The target is a glutathione transferase from Strongyloidea.

Target sequence: MVEQKHSYTLHYFDLRGRGEPIRLILEYYGVKYEDNRIAMDDWPKHKADAPLGQVPYLVVDEGKLTLSQTLAICRYLAKSVRPNFGGATKSDAARCDMYADAFMDLFSIGAKKDALFEQKYPNQMKTLEDHLNDNGGNNFVGKKTLWCDLVALCVLSLLEETKADILHNYPDLHKFYMNMRIRCNTSLTR

Starting binder sequence: MSRREEERLREEEQRLKREIWPIQIELEDELNDSSDPGDDPEIARLIRELRRLQRELEEVRRRRR

All structures and binding effects described here are computed, and none has been checked by experiment.

The first mutant of the binder is E28Q/L31V/P37G/I47M. Binder Glu28 hydrogen-bonds to target Tyr12 and forms a salt bridge with target Arg18, Leu31 lies against target Phe13, Met40 and Trp43, Pro37 against target Trp43, Pro44 and Lys47, and Ile47 against target Met40. The predicted effect is negative. Gln28 keeps the hydrogen bond but loses the salt bridge, Val31 no longer reaches Met40, and Gly37 only grazes Pro44. Any of these losses could contribute.

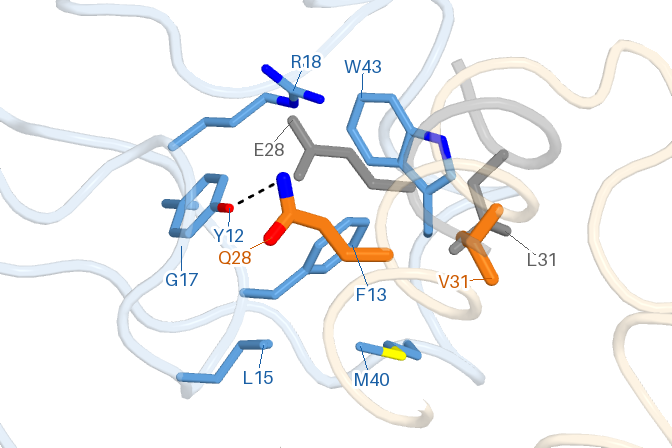
E28Q and L31V near target Tyr12, Phe13, Arg18 and Trp43, with old side chains gray, new ones orange and target residues blue. In every panel, a dashed line is a polar contact in that particular model; the text counts only contacts that most of the models share.

K17L/L27D/P37F/R51L changes binder residues that contact, respectively, target Glu161, Met40, the Trp43 patch and Asp41, the last through a salt bridge. Predicted affinity is much lower, and the binder cannot be placed reliably. Putting a charge against nonpolar Met40 and removing the salt bridge are plausible costs, though neither is isolated.

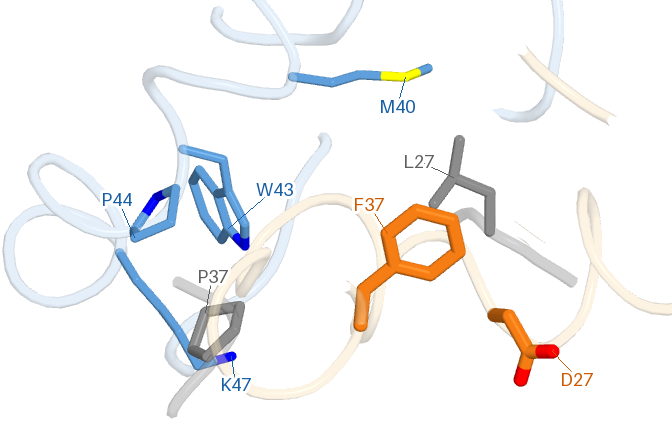
P37F and L27D laid onto the earlier design's pose, beside target Met40, Trp43, Pro44 and Lys47.

W21S/E28W replaces binder Glu28, the partner of target Tyr12 and Arg18, and binder Trp21, which covers target Phe107, Gly110, Ala111, Leu158, Leu159 and Thr162. The pair is expected to hurt severely. No dependable binding mode emerges. Serine is probably too small for this largely nonpolar patch, and tryptophan may crowd position 28.

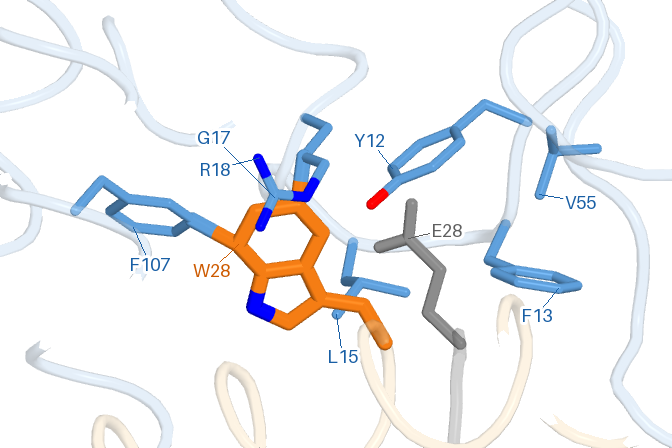
E28W with target Tyr12, Phe13, Arg18 and Phe107.

In K17R/E28I/N32R/R61Y, binder Lys17 starts against target Glu161, Glu28 against target Tyr12 and Arg18, and Asn32 against target Lys47, Gln54 and Val55. Binder Arg61 has no persistent partner. This mutant is predicted to destabilize the complex strongly, and its placement is uncertain. Removing an acid while adding an arginine near target Arg18 may leave too much positive charge there.

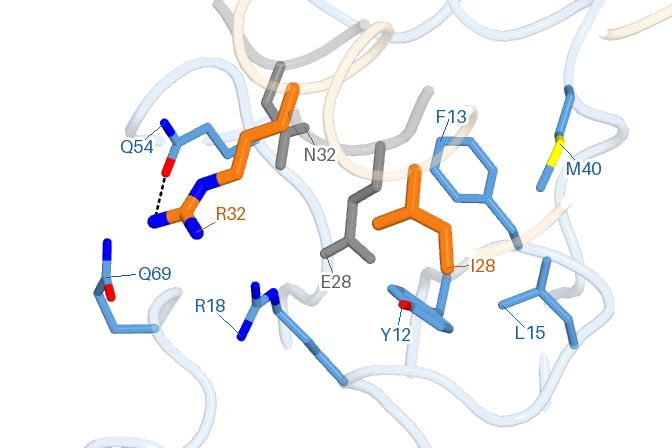
E28I and N32R with target Tyr12, Phe13, Arg18 and Gln54.

R18K/E28M/L31A/N32R alters the binder's own Arg18, which touches target Thr162, and three residues facing target Tyr12, Arg18, Trp43 and Val55. Predicted affinity is lower than for the running best, still the starting design. The binder shifts, Lys18 finds no lasting partner, and Trp21 leaves target Phe107, Gly110 and Ala111. Binder Arg32 sits close to target Arg18, and Met28 cannot offset that charge, so repulsion may contribute.

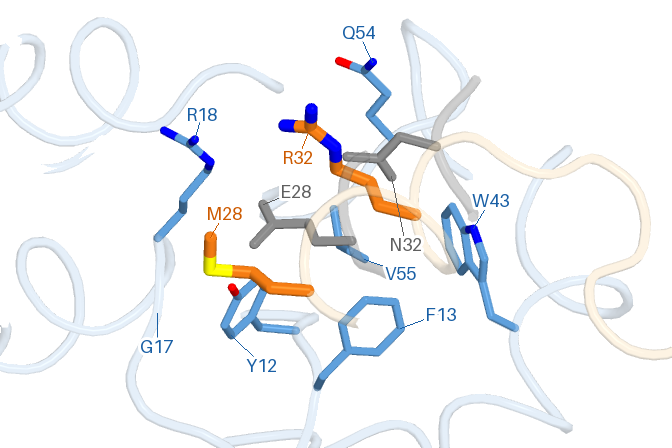
N32R and E28M with target Tyr12, Arg18, Trp43 and Gln54.

K17Y/E28Y puts tyrosines where the binder meets target Glu161 and the Tyr12/Arg18 pair. The predicted effect is negative. Tyr17 makes no stable contact, and Tyr28 instead rests on target Phe13, Leu15 and Met40. Binder Trp21 and Pro22 both lose target Ala111, suggesting that the bulky rings disturb how the helix sits.

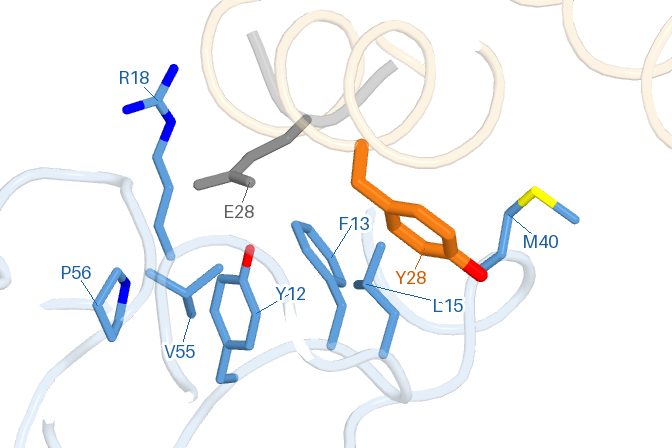
E28Y with target Tyr12, Phe13, Leu15, Arg18 and Met40.

K17T alone shortens the binder side chain that rests on target Glu161. Predicted affinity is essentially unchanged, and the starting design remains the running best. Thr17 touches both Glu161 and Thr162 of the target, so a positive charge seems unnecessary here.

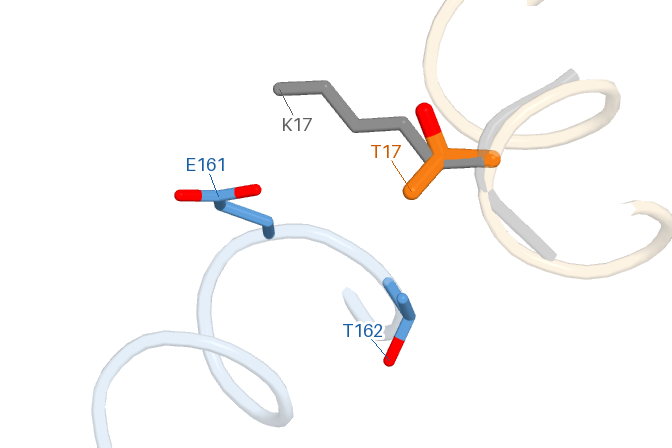
K17T with target Glu161 and Thr162.

E28D removes one methylene from the binder acid that engages target Tyr12 and Arg18. This is expected to hurt. Asp28 retains both the hydrogen bond and the salt bridge, so its own contacts do not explain the result. Binder Trp21 loses target Leu159 and Pro22 loses target Ala111, perhaps because the helix moves to accommodate the shorter reach.

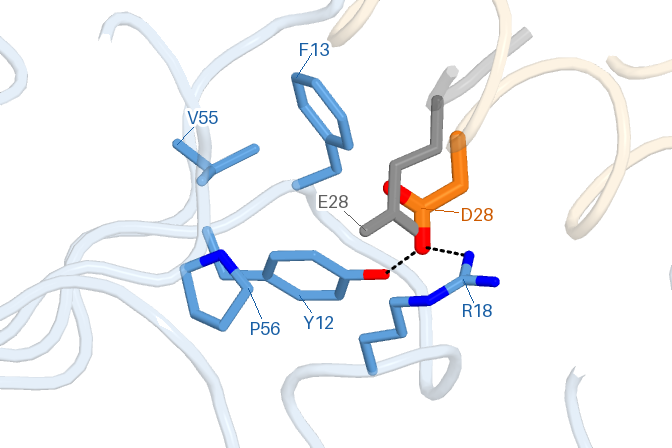
E28D with target Tyr12, Phe13 and Arg18.

E28I/N32Q replaces binder Glu28, anchored to target Tyr12 and Arg18, and binder Asn32, which hydrogen-bonds to the backbone of target Val55. The predicted effect is strongly negative. The modeled arrangement is too uncertain to interpret, but disturbing neighboring polar anchors together may be more than this design tolerates.

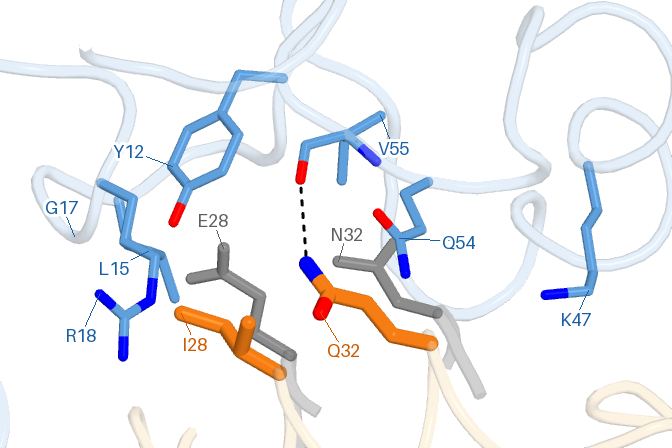
N32Q and E28I with target Tyr12, Arg18, Gln54 and Val55.

I25P substitutes a residue in the binder's first helix that lies against target Phe107 and Ala111. The mutation is predicted to destabilize the complex. Pro25 keeps both partners, but binder Trp21 and Pro22 lose Ala111. Proline lacks a backbone NH and probably distorts the preceding helical turn.

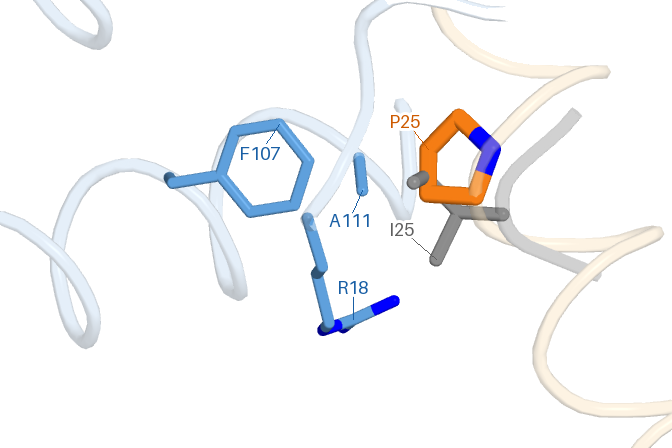
I25P with target Arg18, Phe107 and Ala111.

Q14T/N32H changes binder Gln14, which only brushes target Glu161 and Ala164, and binder Asn32, beside target Lys47, Gln54 and Val55. Predicted affinity is higher, and this mutant becomes the running best. Thr14 settles against target Thr162, while His32 keeps the Gln54 contact and the backbone hydrogen bond to Lys47. Closer packing at position 14 may help, but the two contributions cannot be separated.

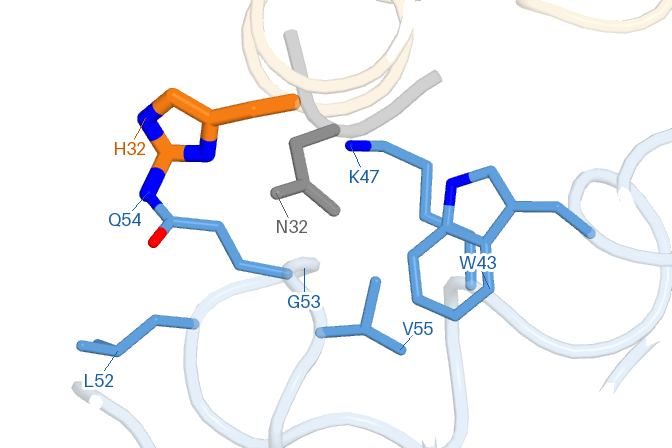
N32H with target Trp43, Lys47, Gln54 and Val55.

I25K is made on this new background, where binder Ile25 touches target Arg18 as well as Phe107 and Ala111. It is expected to hurt greatly. No reliable complex is obtained, most likely because lysine brings a positive charge next to the target's arginine.

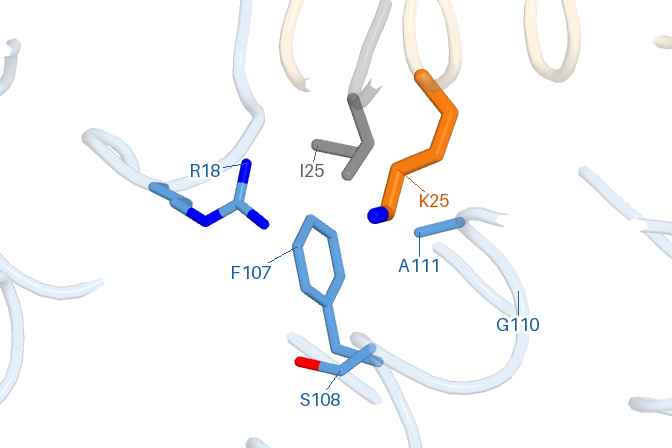
I25K with target Arg18, Phe107 and Ala111.

I25E places an acid at the same binder position, among target Arg18, Phe107 and Ala111. The predicted effect is positive, and the mutation is carried forward. Glu25 takes over the salt bridge to target Arg18 from binder Glu28 and Asp29, while binder Leu31 gains target Met40 and His32 gains target Trp43 and Val55. The contrast with lysine points to charge complementarity.

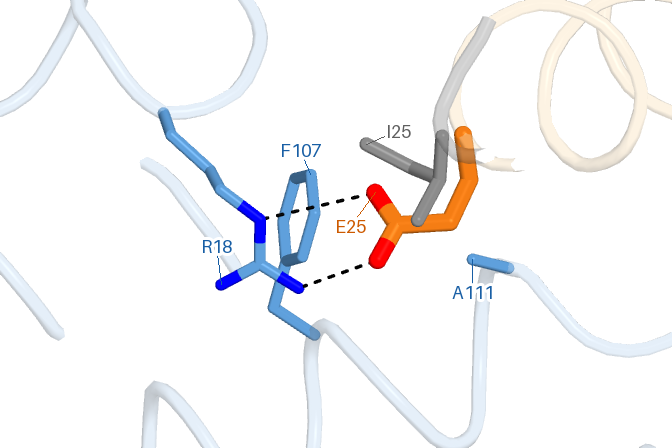
I25E with target Arg18, Phe107 and Ala111.

K17N/W21F/E28I/I47M follows. In the running best, binder Lys17 pairs with target Glu161 but also lies near target Arg16, and Trp21 covers the Phe107 patch. Binder Glu28 contacts target Tyr12 and Phe13, and Ile47 just reaches target Asp41. The combination is predicted to stabilize the complex and becomes the running best. Asn17 hydrogen-bonds to the Glu161 backbone without repelling Arg16, and Phe21 retains target Phe107, Gly110, Ala111 and Thr162. Ile28 nestles against target Phe13, Leu15 and Met40, with Met47 also meeting Met40. No single mutation can be credited, but E28I may be tolerated here, unlike in earlier mutants, because Glu25 now satisfies target Arg18.

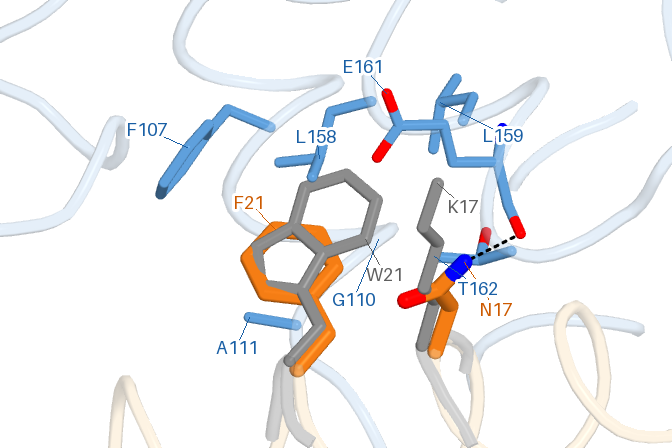
W21F and K17N with target Phe107, Ala111, Glu161 and Thr162.

R18T/P22D/I28L/P37K replaces binder Arg18, which now forms a salt bridge with target Asp114 and hydrogen-bonds to the backbone of target Gly110 and Lys112. Binder Pro22 rests on target Ala111, Lys112 and Lys113, Ile28 on target Phe13, Leu15 and Met40, and Pro37 on target Trp43 and Pro44. Predicted affinity is far lower. Thr18 only hydrogen-bonds to the target Thr162 backbone, Asp22 keeps just Lys112, Leu28 just Phe13, and Lys37 has no regular partner. The cost probably reflects these losses together.

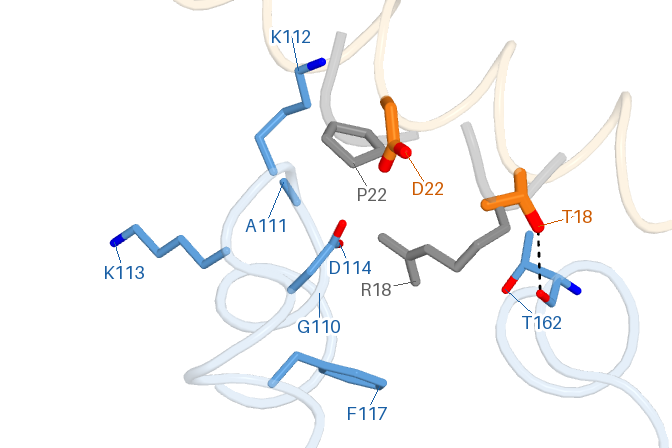
R18T and P22D with target Gly110, Lys112, Asp114 and Thr162.

The best design overall carries Q14T/K17N/W21F/I25E/E28I/N32H/I47M. Its predicted affinity is much higher than that of the starting binder, and its interface is modeled with confidence.

Final binder sequence: MSRREEERLREEETRLNREIFPIQEELIDELHDSSDPGDDPEIARLMRELRRLQRELEEVRRRRR

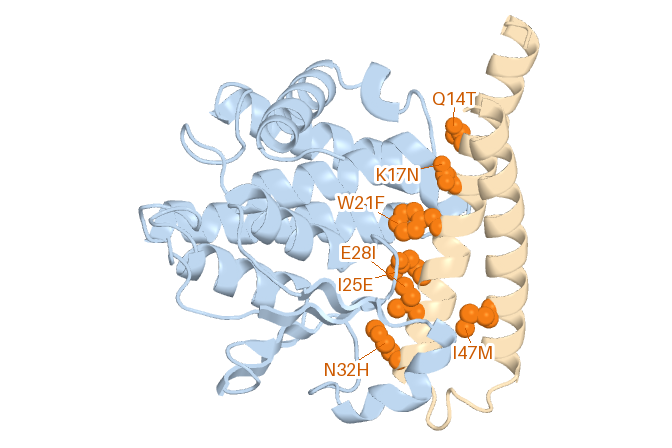
The whole final complex, with the target pale blue, the binder pale orange and side chains that differ from the start as orange spheres.

The predictions favor an interface carried mainly by the binder's first helix. The clearest preference is for glutamate at position 25, facing target Arg18. With that in place, position 28 can be isoleucine, joining Leu27, Leu31 and Met47 on the nonpolar surface formed by target Phe13, Leu15, Met40 and Trp43. An aromatic ring at position 21 suits target Phe107 and Ala111, and small polar residues at 14 and 17 suit target Glu161 and Thr162. The best design also uses binder Arg18 and Arg51 against target Asp114 and Asp41, His32 beside target Gln54 and Val55, and prolines at 22 and 37 for packing, although none of these is tested alone.

The models disfavor lysine or proline at position 25, and aspartate in place of glutamate at 28. Evidence from combined mutations also argues, less firmly, against arginine at 32, bulky aromatics at 28, serine at 21, a charge at 27, and replacing binder Arg18 or Pro37.